Engineer: The target is the regulatory protein RecX from Actinomycetaceae, possibly just one domain of it: MAHYSDTDTGDGRSRAASYARRGARSQRGVRKGRDLESLSEEEQLHRARDIVYRQLGMMDRSRYQLSQALHTRQVPEVVAERVLHEFEVAGYIDDAKFARVLTAVRRRDKNASRRAIAAELRRKGVAADLVEETLAEISPDAELDSAVQLAVKKLRSASGKPETLAQRTYAMLARRGFTAEQCAQALRQARALLLDEGTAEETGDDGYGYAAEGTVAE

The starting minibinder is: SEEEFRRLPREVRRQIKKELENMSLQEVLALLLSEEQIRALAEVYAMIESGESKEEIERKIEEALRKFPDNAILQHVLRDLRERVRQ

A model of the two together, with the target as the first chain:
Amino acid sequence: MAHYSDTDTGDGRSRAASYARRGARSQRGVRKGRDLESLSEEEQLHRARDIVYRQLGMMDRSRYQLSQALHTRQVPEVVAERVLHEFEVAGYIDDAKFARVLTAVRRRDKNASRRAIAAELRRKGVAADLVEETLAEISPDAELDSAVQLAVKKLRSASGKPETLAQRTYAMLARRGFTAEQCAQALRQARALLLDEGTAEETGDDGYGYAAEGTVAE
Amino acid sequence: SEEEFRRLPREVRRQIKKELENMSLQEVLALLLSEEQIRALAEVYAMIESGESKEEIERKIEEALRKFPDNAILQHVLRDLRERVRQ
């Protein structure tokens, strides 16, 4: 019976590599797994837990990302699933929280669309129902505001012909995953905001002075 | 132009900005698309408005997608509309 011991993780690795190669020589492309396979199940679990713990210490991870990290390090599937389950039960793996945090970061830092965030969450292995739940919390107005901010930034770059800039701005928003309606509305609102900025500085918010403009036009 | 806009009376400027804020999707797209492309899109909207079947509307969208393969904006608009029609 291989009892858990904290004395010899490094030395066990060296001996484990030797013994694993006897049993695992026929396994295609699983060389790092040979080192782990020669270890007892308890030592394999210890190594896998250390991997997961370190990964989570660096940044938030989905269950899928942690599974991939264990697979890349050639942890046997049975051991990996046990460890992932342990961390799930303990609350250290929480894909709903992962989805919410990633969504908040992408919206804050990149003004990301719902579609762009959905694609990233799916690539990171978040279940479809969790993706839908997370994105439902983004209000349509907040998403449109994100598109408007991106459009204003693009229009202020102020190069090229006006009709070309509008088309390029729409295309940029479309590539970012905004809907046709959002792209058009964001372009419209961004152009209006830029006109307003020019006039607000000029008019100075004085009120009645321009009511007299009608008398001049008479 | 921005310079001409500033010279207008303040009430006229407010009205122009209000009209810009109220432009429909189709009016904005008219600024971005050619006349031929606008007509193709308008045909799809007319079919939707008249209550034609999803299958007929989808077929018309596919026809327009094939007819204008190089216009990224129209492609995006038509694909987005196709998704909404399928719902």

Analyst: Every structure and binding effect here is a computed prediction, not a measurement.

Engineer: What's the effect of H76E on binding?

Analyst: Strongly negative, by prediction. H76, in the binder's sixth helix, hydrogen-bonds to target Y170 and the F178 backbone, and rests against Y170, A174, T179 and A180. With glutamate, no reliable pose emerges. A charged carboxylate probably suits this largely nonpolar site poorly, and it cannot donate hydrogen bonds as histidine does.

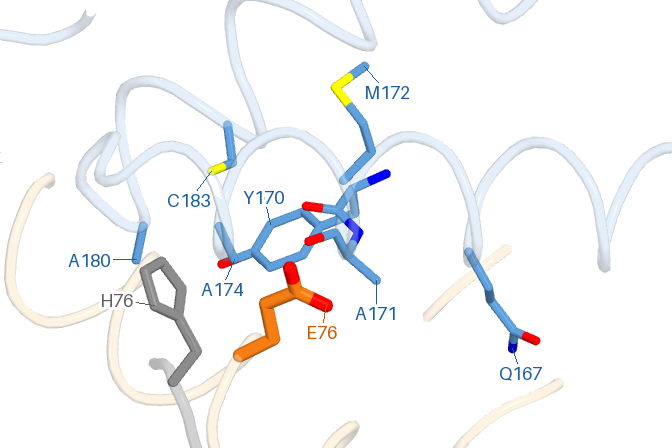
H76E overlaid on the earlier pose near target Y170, A174 and A180, with the old side chain gray, the new one orange and target residues blue. Only one of the repeated predictions is pictured each time, with dashes for its possible hydrogen bonds; only those that persist from model to model count as bonds in the text.

Engineer: Can H76M+E83W be regarded as beneficial?

Analyst: No, it is predicted to be very detrimental, with no dependable placement. Methionine is nonpolar but lacks histidine's hydrogen-bonding ring, while tryptophan cannot keep binder E83's salt bridge to target R115. Either loss could contribute.

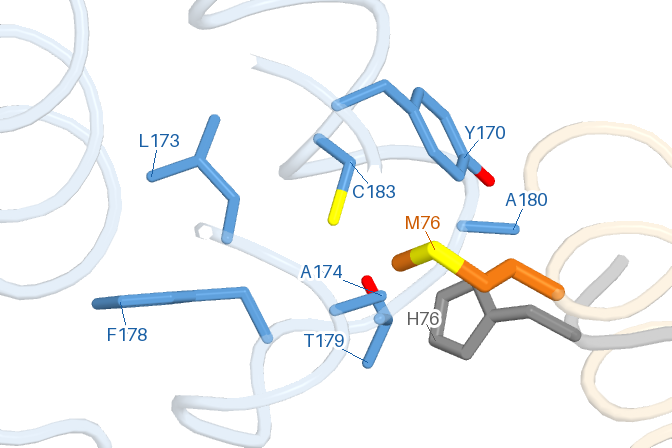
H76M overlaid on the earlier pose near target Y170, F178 and A180.

Engineer: How does V28D+A72P+H76E bind compared with the running best?

Analyst: Far more weakly in the model, and its pose is uncertain. H76E alone already does that, so the others cannot be judged. Still, aspartate puts charge where the third helix's V28 meets target A184 and R188, and proline could distort the sixth helix, where A72 has no steady contact.

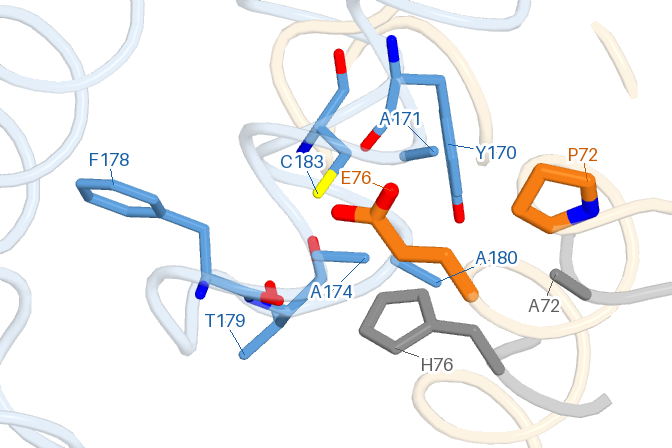
H76E and A72P overlaid on the earlier pose near target Y170, A171 and A174.

Engineer: What's the expected outcome of P9K+R13H+H76E?

Analyst: Likely much impaired, again without a trustworthy pose. Binder P9, in a loop, has no lasting contact, and R13, in the second helix, only grazes target T199. Changing them fails to rescue H76E.

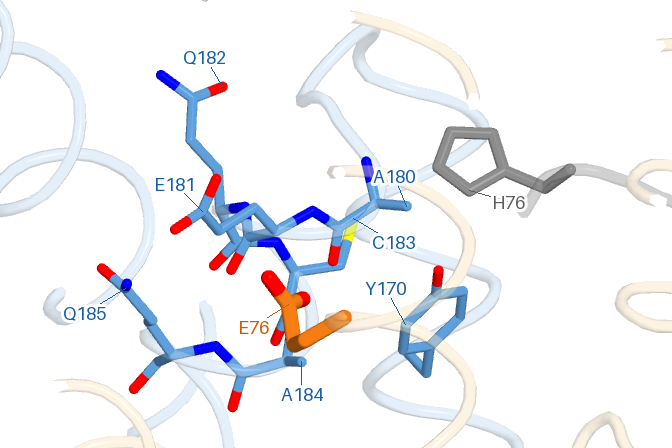
H76E overlaid on the earlier pose near target Y170, A180 and E181.

Engineer: I73V: good idea or bad idea for binding?

Analyst: Good idea: predicted affinity rises, and it becomes the running best. In the sixth helix, I73 lies against target Q167 and Y170, while valine keeps only Y170. The pose shifts, and binder R84 loses its salt bridge to target E181. Those losses don't explain a gain, though the smaller side chain may let the helix settle better.

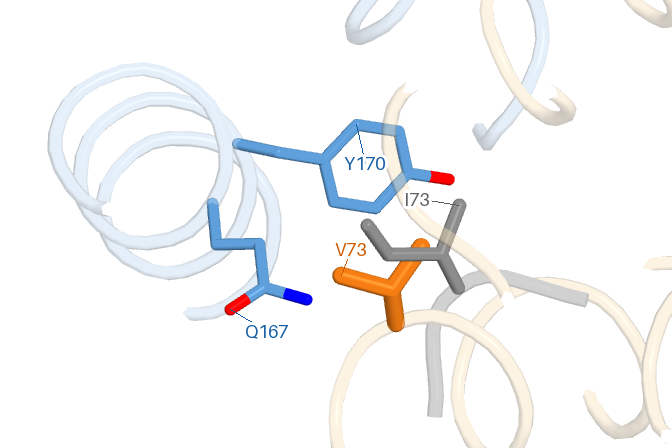
I73V beside target Q167 and Y170.

Engineer: What effect does R7Q+R10V+D80G have?

Analyst: Neutral, as computed, so the running best stays. Binder position 7 has no steady contact either way, and R10 merely brushes target E213. Glycine gives up D80's salt bridge to target R115, its packing on T179 and A180, and its hydrogen bond to the A180 backbone. The pose shifts, and those interactions seem dispensable in this combination.

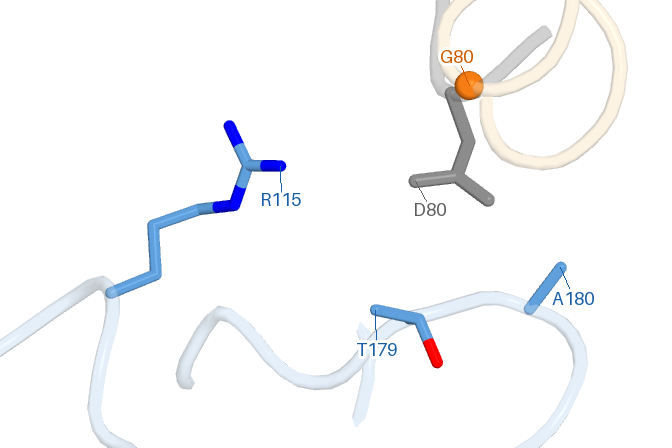
D80G beside target R115, T179 and A180.

Engineer: Would F5M+V28Y count as beneficial?

Analyst: Yes, it is predicted to help, and it joins I73V in the running best. In the first helix, methionine keeps F5's contact with target L195 but loses T199. Tyrosine trades V28's contact with target A184 for L187, keeps R188 and hydrogen-bonds to R191. As the pose shifts, binder R13 gains target L195 and G198, while binder E21 loses its hydrogen bond to R188 and binder L32 leaves Y170. Neither mutation can take the credit alone.

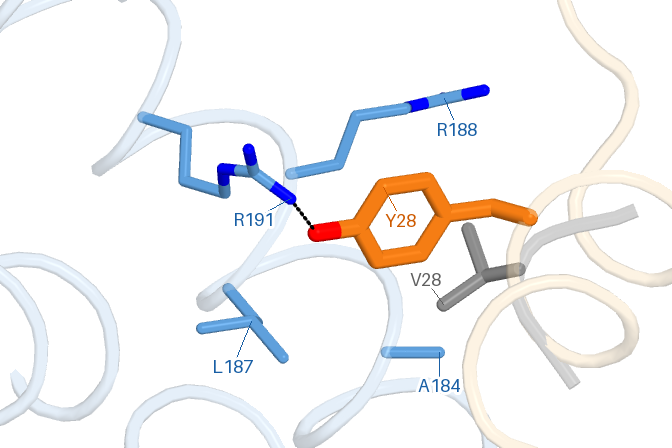
V28Y among target A184, L187, R188 and R191.

Engineer: Describe how R13S+K17Y+L20Q binds relative to the running best.

Analyst: Much more weakly, by prediction. All three sit in the second helix. Serine loses R13's hold on target L195 and G198 and its salt bridge to E202. Tyrosine rests on target A192 and L195 but forfeits K17's salt bridge to D196. Glutamine replaces L20's packing on target R191 with a backbone hydrogen bond to R188. The pose moves, and binder I16 leaves L195. This acidic stretch of the target plausibly favors long, positive side chains.

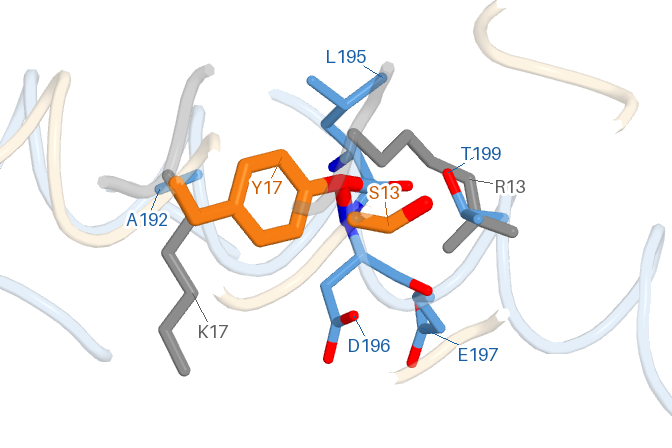
K17Y and R13S near target A192, L195 and D196, with the old binder overlaid on the new pose.

Engineer: Report the expected outcome of P9L+I16V+M23W.

Analyst: Likely far worse, with no convincing pose. Beforehand, binder I16 leans on target L195, loop residue M23 makes a backbone hydrogen bond to R188, and P9 skims E202. Shortening the isoleucine could loosen packing, and the other mutations could reshape their loops, but the cause is unresolved.

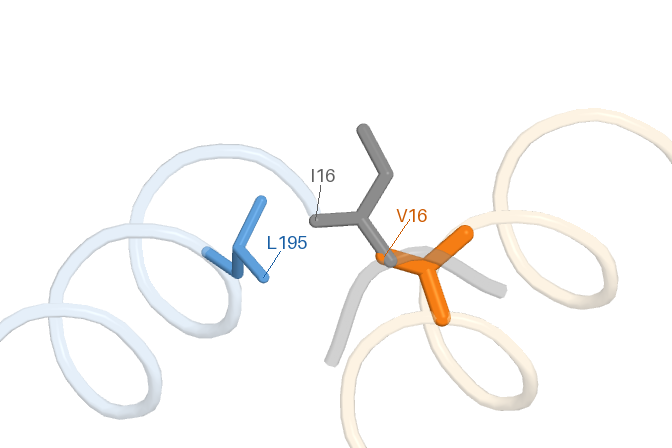
I16V beside target L195.

Engineer: Is S24K a good or bad idea?

Analyst: Bad idea: modelled binding drops sharply. S24, in the loop before the third helix, hardly reaches target R188, whereas K24 makes a backbone hydrogen bond to it. The pose shifts, bringing binder Y28 onto target A184 and L32 onto Q167, but pulling R13 off L195 and G198. That loss may outweigh the gains, and added positive charge near R188 may be unwelcome.

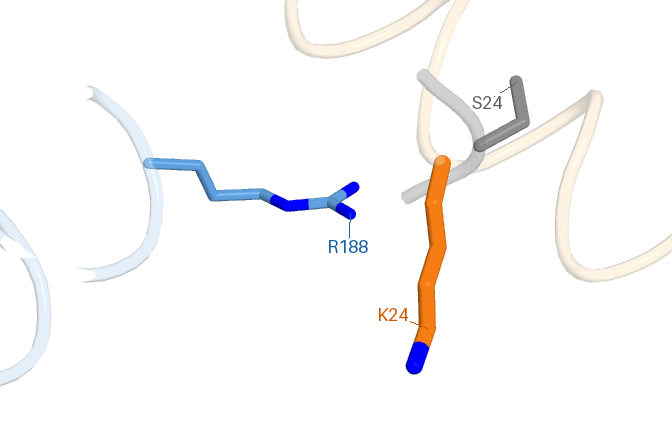
S24K beside target R188.

Engineer: What does Q15R do to binding?

Analyst: Nothing, as far as the prediction shows, so it is not kept. Neither side chain at this second-helix position steadily touches the target, so the new charge has no evident partner.

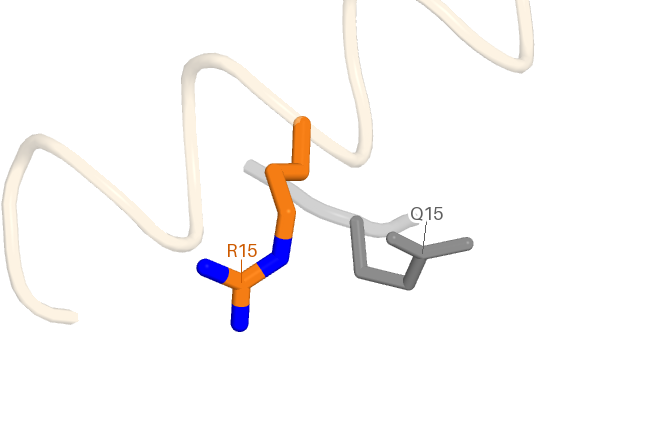
Q15R, with no target residue close enough to be drawn.

Engineer: Can E2I+L29E+H76N be considered beneficial?

Analyst: No, the predicted loss is large. Near the binder's N-terminus, isoleucine keeps target L155 and adds L194, but loses E2's salt bridge to R191. Glutamate keeps L29's contact with target A184 but leaves Y170. Asparagine preserves H76's hydrogen bond and packing with Y170, plus A180, yet loses A174, T179 and the F178 backbone. Binder A72 gains target A171, while V73 loses the Q167 contact it has in the running best. Blame is uncertain, but a hydrogen bond to Y170 seems insufficient by itself.

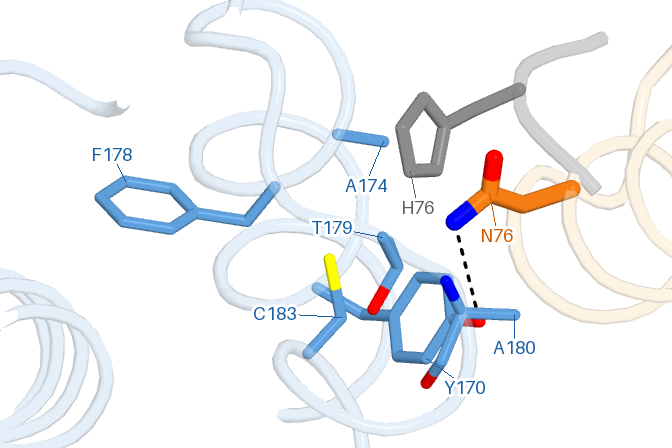
H76N among target Y170, A174, F178, T179 and A180.

Engineer: How does L25H compare with the running best?

Analyst: It is predicted to bind about equally, and leucine stays. In the third helix, histidine retains target E181 and Q185 but loses A184. Meanwhile, binder L20 and E21 gain backbone hydrogen bonds to target R188, and L20 reaches A192. These changes may offset each other.

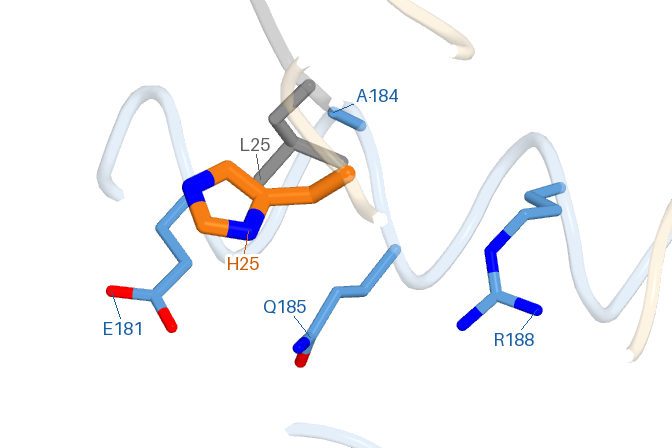
L25H beside target E181, A184 and Q185.

Engineer: What outcome is expected for L29F+D80T?

Analyst: Likely impaired. Phenylalanine keeps L29's contacts with target Y170 and A184 and adds A180. Binder Y28 gains A184, and V73 gains a backbone hydrogen bond to Q167. Threonine, however, loses D80's salt bridge to target R115 and only grazes A180. Since the design with D80G holds steady, that bridge is a doubtful explanation alone. The bulkier ring or threonine's poor fit in helices could matter.

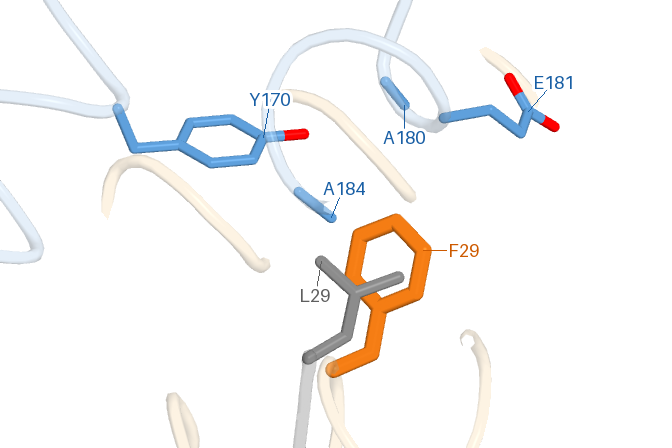
L29F among target Y170, A180, E181 and A184.

Engineer: R14Q+L25F+Y28V: good or bad for binding?

Analyst: Good: computed affinity rises, making this the running best. Binder R14 has no steady contact, but glutamine hydrogen-bonds to target D196. Phenylalanine keeps L25's contacts with target E181 and A184, exchanging Q185 for A180. Valine returns to A184 and R188, surrendering tyrosine's contacts with L187 and R191. In the shifted pose, binder L20 and E21 gain backbone hydrogen bonds to R188 as M23 loses its own, L32 gains Q167, and L29 leaves A184. The gain belongs to the combination, and tyrosine at 28 appears unnecessary here.

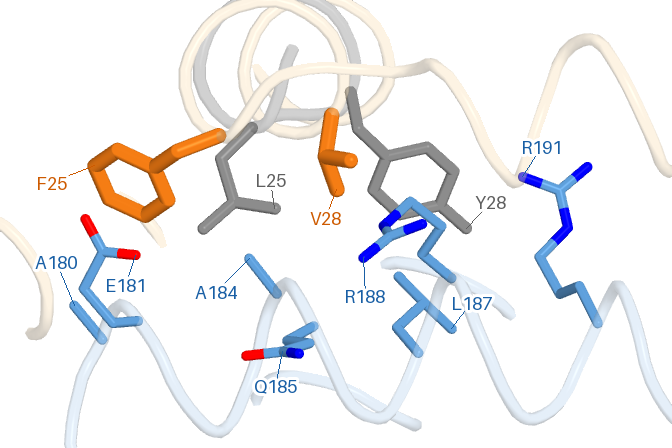
L25F and Y28V near target A180, E181, A184 and R188.

Engineer: What's the effect of E2N+L20Y?

Analyst: Neutral in the prediction, so it is not carried forward. Asparagine loses E2's salt bridge to target R191 and only brushes L155, L165 and L194. Tyrosine keeps L20's backbone hydrogen bond to R188, adds a hydrogen bond to R191, and swaps A192 for L195. The pose shifts, with binder R6 reaching target G198 and E83 pairing with R115. Gains and losses may cancel.

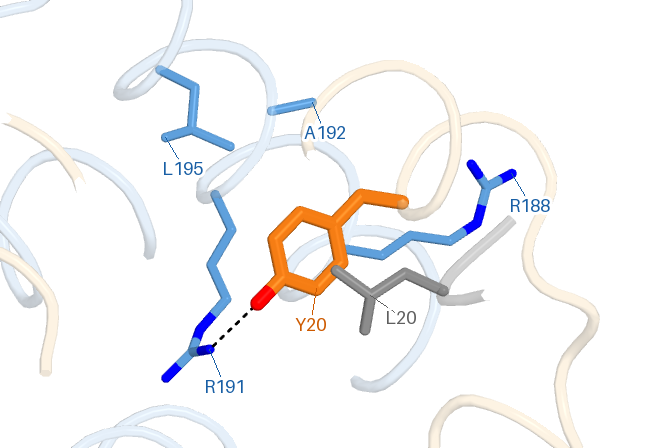
L20Y among target R188, R191, A192 and L195.

Engineer: Which design is best overall, and what does this target want?

Analyst: The best carries F5M+R14Q+L25F+I73V, with a confidently modelled interface and far better predicted binding than the start: SEEEMRRLPREVRQQIKKELENMSFQEVLALLLSEEQIRALAEVYAMIESGESKEEIERKIEEALRKFPDNAVLQHVLRDLRERVRQ

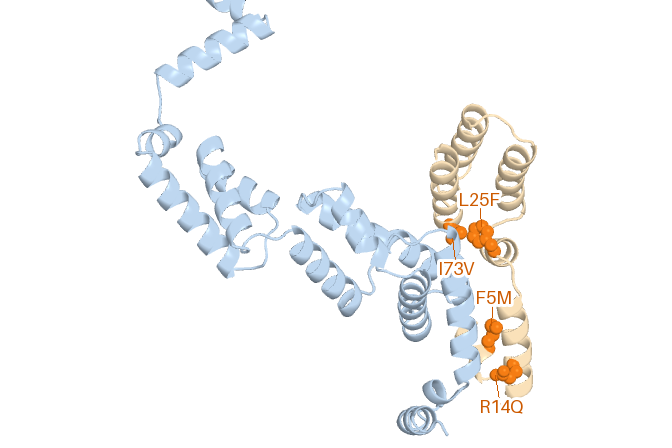
The whole final complex, with the target pale blue, the binder pale orange and side chains that differ from the start as orange spheres.

The predictions favor histidine at binder position 76, packing and hydrogen-bonding between target Y170 and the F178 loop. Every design replacing it fares far worse, though only glutamate is tested alone. Nearby, they favor valine over isoleucine at 73, and the best design covers the target's surface around Y170, A180, A184 and L187 with nonpolar F25, V28 and L32.

Toward target L195 and D196, they favor keeping the binder's long, positive R13 and K17 and nonpolar I16, accompanied in the best design by M5 and hydrogen-bonding Q14. That evidence comes from combined mutations. The binder's backbone at 20 and 21 engages target R188, while the salt bridges from E2 and D80 look negotiable and position 15 tolerates arginine.

The predictions argue against glutamate at 76 and lysine at 24, and less directly against making 29 acidic or pulling the second helix away from target L195.